Designing a minibinder against RhiN

The target is the bacterial rhamnogalacturonides degradation protein RhiN, in a sequence that may cover only one domain: MKKIYIFLSLALFWGHTVLAGCVESEARSSKAVIEIIHKVNNYWQTTHPKHGRAFWDNAAYHTGNMEAYFLTGKPEYLQFSKDWAVHNEWKGAKSDNKANWKYGYGESDDYVLFGDYQICFQVYADLYNLEPDAYKIARAREVMEYQMSTPERDYWWWLMACIW

The starting design is a minibinder of 86 residues: SEAEYLAAKKSYYESVYARLKAAAAGVTDPDLKAILDKLIAEFDALLAELDGGDYSFDEKDSILGDMGATAIEINATLFMSRFNNN

Predicted starting complex, target first:
Amino acid sequence: MKKIYIFLSLALFWGHTVLAGCVESEARSSKAVIEIIHKVNNYWQTTHPKHGRAFWDNAAYHTGNMEAYFLTGKPEYLQFSKDWAVHNEWKGAKSDNKANWKYGYGESDDYVLFGDYQICFQVYADLYNLEPDAYKIARAREVMEYQMSTPERDYWWWLMACIW
Amino acid sequence: SEAEYLAAKKSYYESVYARLKAAAAGVTDPDLKAILDKLIAEFDALLAELDGGDYSFDEKDSILGDMGATAIEINATLFMSRFNNN
């Protein structure tokens, strides 16, 4: 649900560019959309200075923030998601003990295989593609490799929450 | 009921598979594309087996589990495709 309102804000920009018939009209529409993005996203970042865990809700925000960066080029937006990734050590759930990794419901450092703790990997992938470094996707790769070698058959509905 | 459970599981995997196939169509790396084509063929074969057989609940659920494992491999391969061109 919360992903949707950020996507809707950004989707208005794309809808305007498709409907606009004039280059000047498109440029003015794009400028207005960008100004709205700045107003909303700057307010959000000013009022949410503490970075949270890499759970689905924060990951949804940062997915939208990366889109805001791609549309605006504003380096503060990029830095905000970088700081969040560093805060979470480029991980979802943080357990390094694979024997404890679980496909569970809830919030635990052991719920590494829970899809809600994997949505953050989209943000880390975007950050990796901008500035490649192996540590940015190391947990994501490890989780993907684990799932391929130990496929879950009982919690079949969780996996596809995060289709790449 | 058992039938309703299997139908829900099948419908879920079919819908996820459609999304996975659409994403796989965008992959241009020939090595990853070959892996994806093989996995897609495996999923299709499992689905045909599920639909064509006179199987028990447990046998159908086992085939569905294999479809899920194949879908996991497709999704992991798609993840890897995001970074192989860098």

The site is largely helical. The binder's first helix lies against the target's Trp156, Trp157, Met160 and Ile163. Its third helix runs from the target's Arg153, past Pro151, Met148, Met144 and Trp164, to Asp126, Tyr128 and Ile137. Throughout, residues numbered above 100 are the target's and the rest are the binder's. All structures and binding effects here are inferred by computation, and none has been measured.

Each mutant is made from, and compared with, the working design, meaning the best so far. At the outset that is the starting design.

What happens with tryptophan in place of Lys9, phenylalanine in place of Val16, methionine in place of Arg19 and leucine in place of Arg82? The mutant is predicted to bind far worse. On the first helix, Lys9, Val16 and Arg19 rest against the target's Trp156, Met160 and Ile163, respectively, while Arg82 on the third forms a salt bridge with Asp126. The mutant cannot be placed reliably on the target. Leucine cannot keep the bridge, and the new rings may crowd the interface, but no single mutation can be blamed.

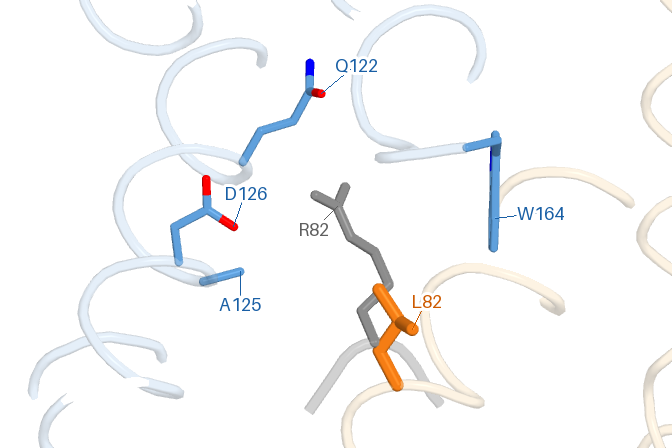
Leucine (orange) in place of Arg82 (gray) is shown with the target's Gln122, Ala125, Asp126 and Trp164 (blue). Each close-up shows one of several predicted models, with close polar atoms joined by dashes; the text follows the consensus of the predictions, so the two can differ.

How does the design fare with asparagine in place of Lys9 and methionine in place of Ala76? The predicted loss is large. Lys9 lies against the target's Trp156, and Ala76, on the third helix, tucks against Met144 and Met148. The new contacts are uncertain. Perhaps methionine is too long for the space alanine fills, though the shorter side chain at position 9 could also be responsible.

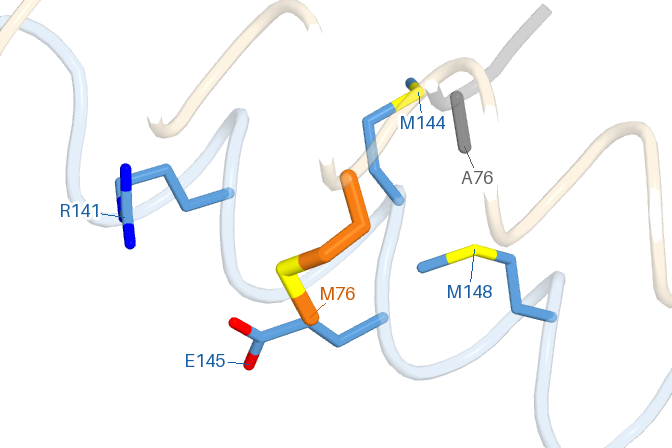
Methionine in place of Ala76 is overlaid on the working design's pose, near the target's Met144 and Met148.

What about tyrosine in place of Ala8, valine in place of Lys9, glutamate in place of Leu78 and serine in place of Phe79? This combination is predicted to bind much worse. Ala8 and Lys9 sit by the target's Trp156, Leu78 meets Trp164, and Phe79 spreads across Ala140, Arg141, Met144 and Trp164. No dependable binding arrangement emerges for the mutant. Polar side chains at 78 and 79 probably suit this greasy surface poorly, but their effect cannot be separated from the rest.

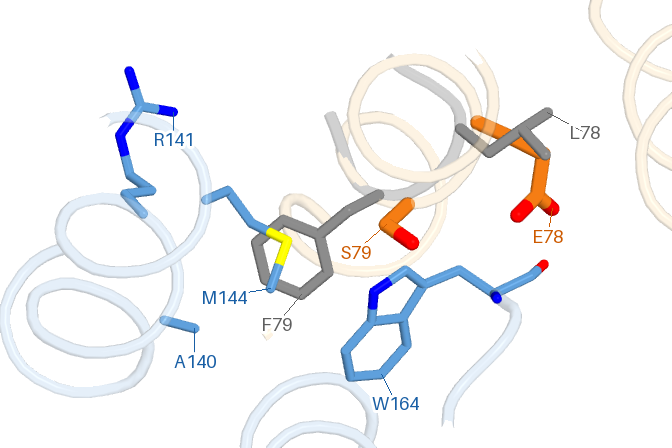
Serine in place of Phe79 and glutamate in place of Leu78 are overlaid on the working design's pose, by the target's Met144 and Trp164.

What follows from lysine in place of Tyr13, aspartate in place of Gly65, phenylalanine in place of Asn75 and serine in place of Asn86? The result is a large predicted loss. Tyr13 leans on the target's Trp156, and Asn75 hydrogen bonds to the backbone of Cys162 and Trp164. Gly65 only grazes Arg153, and Asn86, at the binder's tail, has no lasting contact. Where the mutant sits is unclear, but losing either the tyrosine ring or the Asn75 amide is a plausible cause.

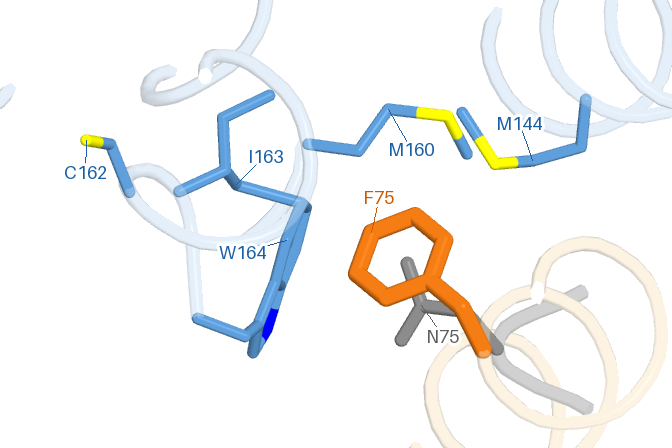
Phenylalanine in place of Asn75 appears with the target's Met160, Cys162, Ile163 and Trp164.

What does isoleucine in place of Asn75 do alone? It is predicted to bind far worse, and its position on the target is unresolved. Asparagine reaches from the third helix to the backbone of the target's Cys162 and Trp164, making hydrogen bonds that a hydrocarbon side chain cannot. This suggests that a loop rich in hydrophobic residues can still need a polar partner for its backbone.

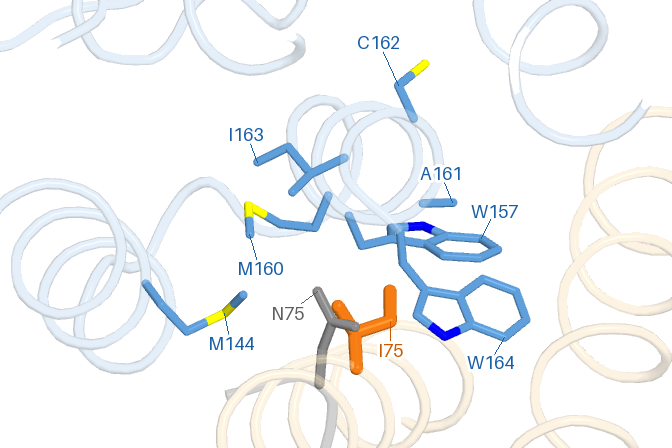
Isoleucine in place of Asn75 is drawn among the target's Met144, Met160, Cys162 and Trp164.

How do phenylalanine in place of Tyr12 and methionine in place of Val16 fare? Together they bring a predicted loss. On the first helix, Tyr12 nestles among the target's Trp156, Trp157 and Met160 and hydrogen bonds to the Trp157 backbone, while Val16 touches Met160. The mutant's contacts cannot be trusted. Phenylalanine keeps the ring but lacks the hydroxyl, which may matter, as may the extra length of methionine.

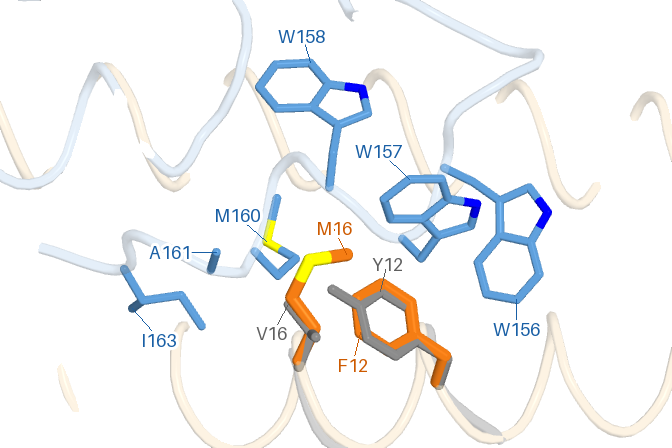
Phenylalanine in place of Tyr12 and methionine in place of Val16 are overlaid on the working design's pose, by the target's Trp156, Trp157 and Met160.

What comes of isoleucine in place of Phe79? Predicted binding is about the same, and the working design keeps phenylalanine. Isoleucine holds on to the target's Met144 and Trp164 but no longer reaches Ala140 or Arg141. Elsewhere contacts are traded: Ser62 gains a hydrogen bond to Arg153, for example, while Tyr12 loses its bond to Trp157. Hydrophobic cover for Met144 and Trp164 may matter more than an aromatic ring.

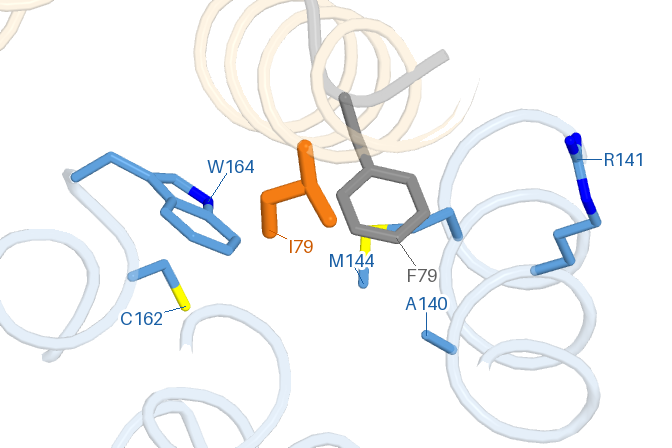
Isoleucine in place of Phe79 is shown with the target's Ala140, Arg141, Met144 and Trp164.

What if the binder has methionine in place of Lys9 and glycine in place of Asp66? It is predicted to bind worse, with no well-defined placement. Methionine might mimic the way lysine lies along the target's Trp156, but it has no charge. Glycine removes the salt bridge from Asp66 to Arg153 and may loosen the third helix. Either mutation could account for the result.

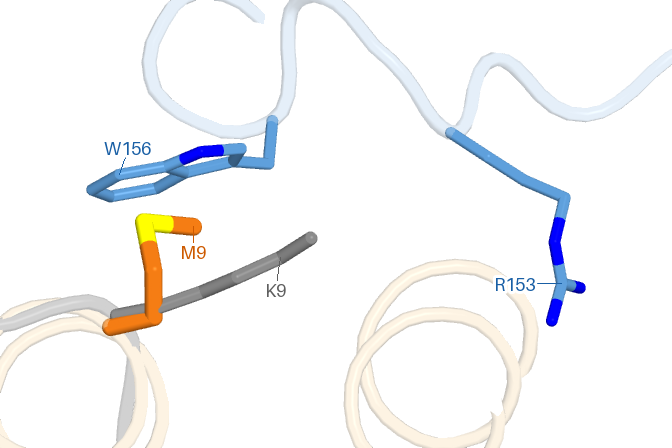
Methionine in place of Lys9 is overlaid on the working design's pose, beside the target's Arg153 and Trp156.

And threonine in place of Lys9 with leucine in place of Phe83? This pair gives a predicted loss. Lys9 meets the target's Trp156, and Phe83, near the end of the third helix, covers Ala125, Tyr128 and Ile137. Threonine is shorter than lysine and less suited to a helix, but without a reliable model of the mutant complex the cause stays open.

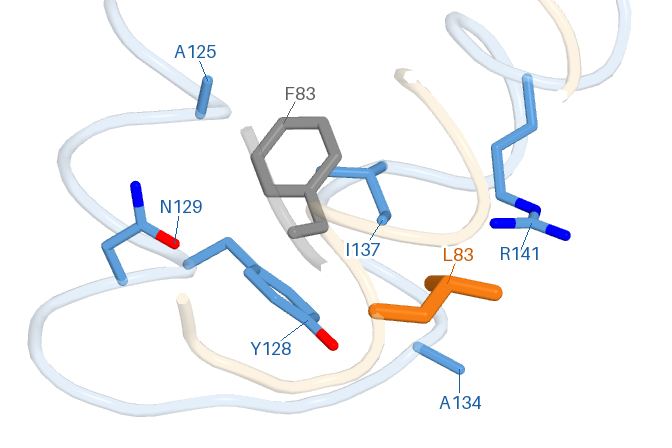
Leucine in place of Phe83 is overlaid on the working design's pose, near the target's Ala125, Tyr128 and Ile137.

What happens with glutamine in place of Ser62 and isoleucine in place of Phe83? The mutant is predicted to bind better and becomes the working design. The backbone of Ser62 hydrogen bonds to the target's Arg153, whereas Gln62 only brushes that residue. Ile83 keeps Tyr128 and Ile137 but gives up Ala125. These thinner contacts do not explain the gain. A new hydrogen bond from Tyr12 to the Met160 backbone may contribute, and neither mutation can be credited alone.

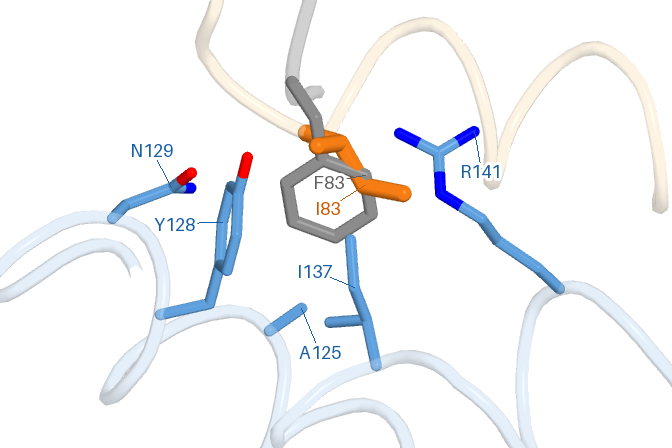
Isoleucine in place of Phe83 appears with the target's Ala125, Tyr128 and Ile137.

What is the effect of glutamate in place of Met80? It is a predicted gain, so Glu80 joins Gln62 and Ile83 in the working design. From the third helix, methionine hardly reaches the target's Arg141, while glutamate forms a salt bridge with it. Pairing those charges is the likely benefit. In addition, the Gln62 backbone now hydrogen bonds to Arg153, and Glu73 settles against Met148.

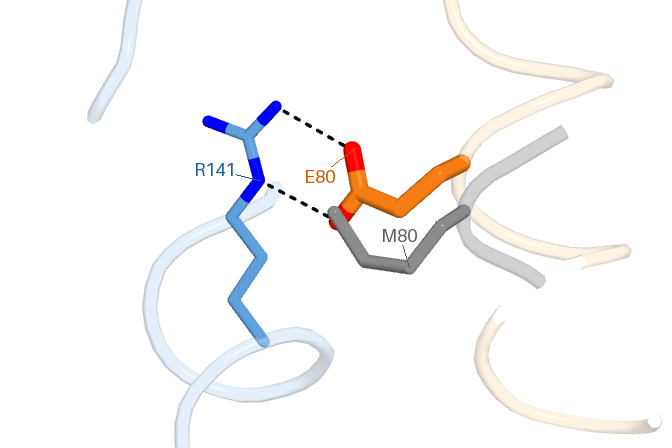
Glutamate in place of Met80 is drawn with the target's Arg141.

How does leucine in place of Lys9 fare? This mutant is predicted to bind worse. In the working design, Lys9 lies along the target's Trp156 and hydrogen bonds to the Arg153 backbone. Leucine does neither and merely grazes Arg153. Tyr5 shifts from Trp156 to Arg153, and a new salt bridge from Asp61 to Arg153 apparently does not compensate. Lysine's long chain and polar tip seem to suit this spot better than a branched hydrocarbon.

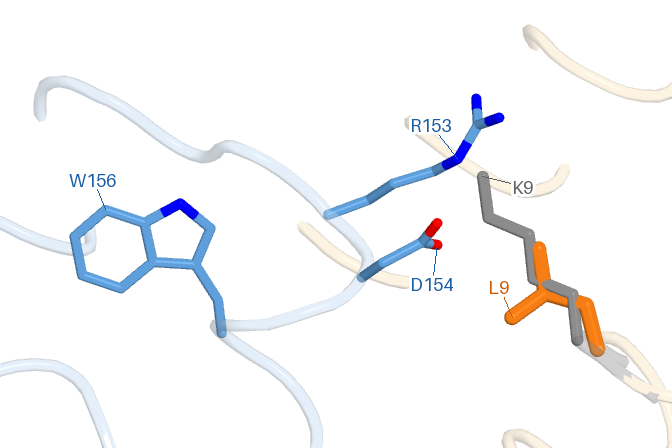
Leucine in place of Lys9 is shown beside the target's Arg153, Asp154 and Trp156.

What about isoleucine in place of Arg82? The outcome is a predicted loss. Isoleucine preserves the contact with the target's Trp164 and the hydrogen bond from its own backbone to Asn129, but the salt bridge with Asp126 disappears. The charge therefore seems valuable, although the first helix also loses the hold of Tyr5 on Trp156 and the bond from Lys9 to Arg153.

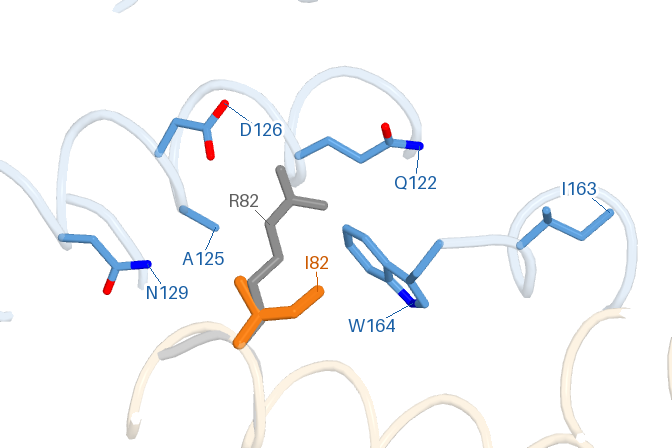
Isoleucine in place of Arg82 appears with the target's Asp126, Asn129 and Trp164.

What does methionine in place of Ile83 do? It is predicted to bind worse. Methionine touches the target's Tyr128 and Ile137, as isoleucine does, and adds Ala125, so the local contacts do not explain the loss. On the first helix, Tyr13 gains Trp157, but Tyr5 leaves Trp156 and Lys9 loses its bond to Arg153. Touching more of a patch need not improve the whole interface.

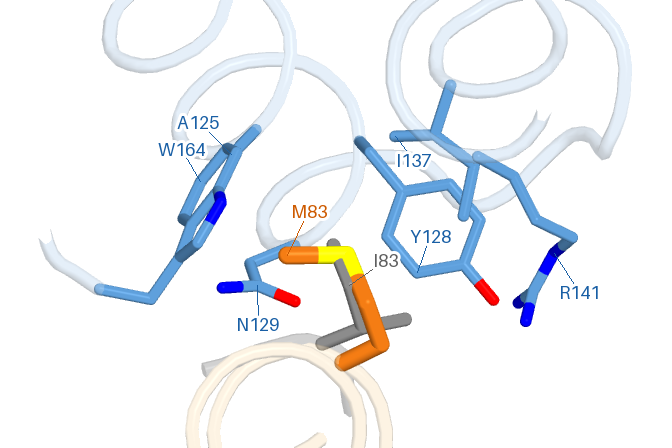
Methionine in place of Ile83 is drawn with the target's Ala125, Tyr128 and Ile137.

What follows from lysine in place of Ala8 and proline in place of Glu80? The predicted loss is large, and the mutant has no settled position on the target. In the working design, Ala8 rests on the target's Trp156 and Glu80 pairs with Arg141. Proline removes that pairing and, lacking a backbone amide hydrogen, may distort the third helix. A long, charged lysine beside Trp156 could also play a part.

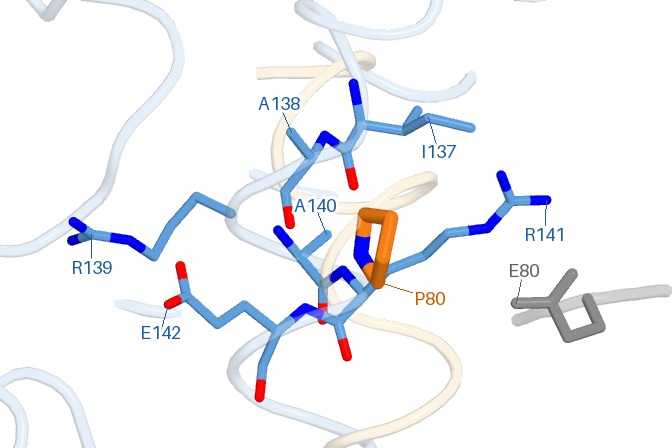
Proline in place of Glu80 is overlaid on the working design's pose, near the target's Ile137, Ala140 and Arg141.

What comes of threonine in place of Asn75? The mutant is predicted to bind worse. In the working design's model, Asn75 rests against the target's Met160, whereas threonine meets Ile163. Tyr13 picks up Met160, but Tyr5 lets go of Trp156 and the Gln62 backbone loses its bond to Arg153. Threonine is polar too, so asparagine's reach and shape may count as well as its polarity.

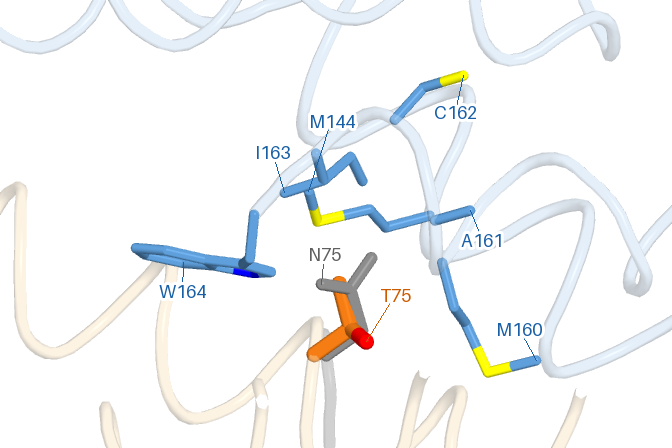
Threonine in place of Asn75 is shown with the target's Met160, Cys162, Ile163 and Trp164.

How does the design fare with aspartate in place of Ala8, alanine in place of Gly65, asparagine in place of Gly68 and arginine in place of Glu80? It is predicted to bind better, and all four mutations enter the working design. Ala65 presses against the target's Arg153, which glycine scarcely touches. Asn68 hydrogen bonds to the Glu152 backbone from a position that had no steady contact. Asp61 gains a salt bridge and Gln62 a hydrogen bond to Arg153, and Tyr12 closes on Met160.

There are sacrifices too: Asp8 only skims Trp156, Arg80 loses the bridge to Arg141, Tyr5 leaves Trp156, and Lys9 no longer bonds to Arg153. The new contacts around Glu152 and Arg153, perhaps with a helix steadied by replacing its glycines, may outweigh these, but no mutation is isolated.

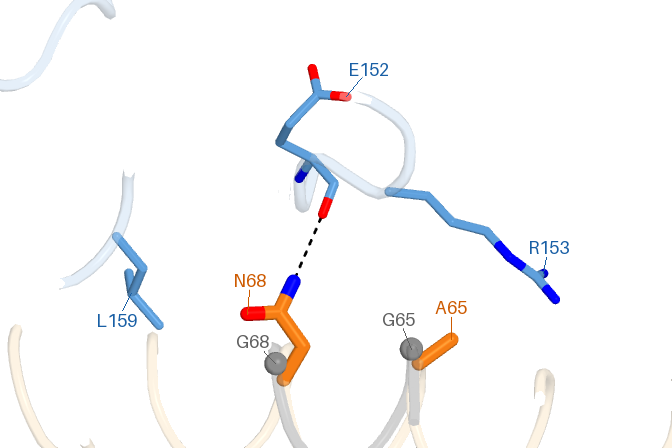
Asparagine in place of Gly68 and alanine in place of Gly65 appear with the target's Glu152, Arg153 and Leu159.

This mutant is the best design overall, with a confidently modelled interface, and it is predicted to bind far better than the starting design. It carries Asp8, Gln62, Ala65, Asn68, Arg80 and Ile83: SEAEYLADKKSYYESVYARLKAAAAGVTDPDLKAILDKLIAEFDALLAELDGGDYSFDEKDQILADMNATAIEINATLFRSRINNN

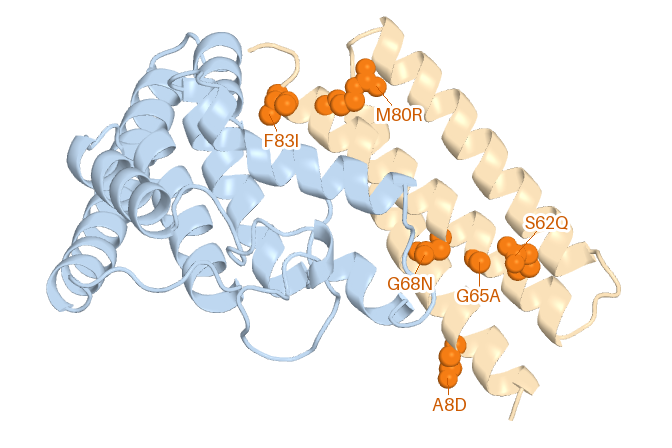
The final complex is shown with the target in pale blue, the binder in pale orange and the side chains that differ from the start as orange spheres.

Against RhiN, the predictions favor a hydrophobic face with well-placed polar groups. On the binder's first helix, that means lysine at 9 and tyrosines at 12 and 13 around the target's Trp156, with the Tyr12 hydroxyl available for backbone hydrogen bonds, while Val16, Arg19 and Leu20 cover Met160 and Ile163. On the third helix, they favor hydrophobic side chains at 72, 78 and 79, probably a small one at 76, and isoleucine over methionine at 83. The best-supported polar residues there are Asn75, beside the backbone of Cys162 and Trp164, and Arg82, paired with Asp126. Asp61, Gln62, Ala65 and Asn68 appear useful as a group around Glu152 and Arg153. Glutamate at 80 is a predicted gain by itself, though the best design does without it.

The predictions argue against replacing Lys9 or Asn75 and against removing the charge at 82. With less certainty, because these mutations come only in combinations, they also disfavor polar side chains at 78 and 79 and a new proline or glycine within the third helix.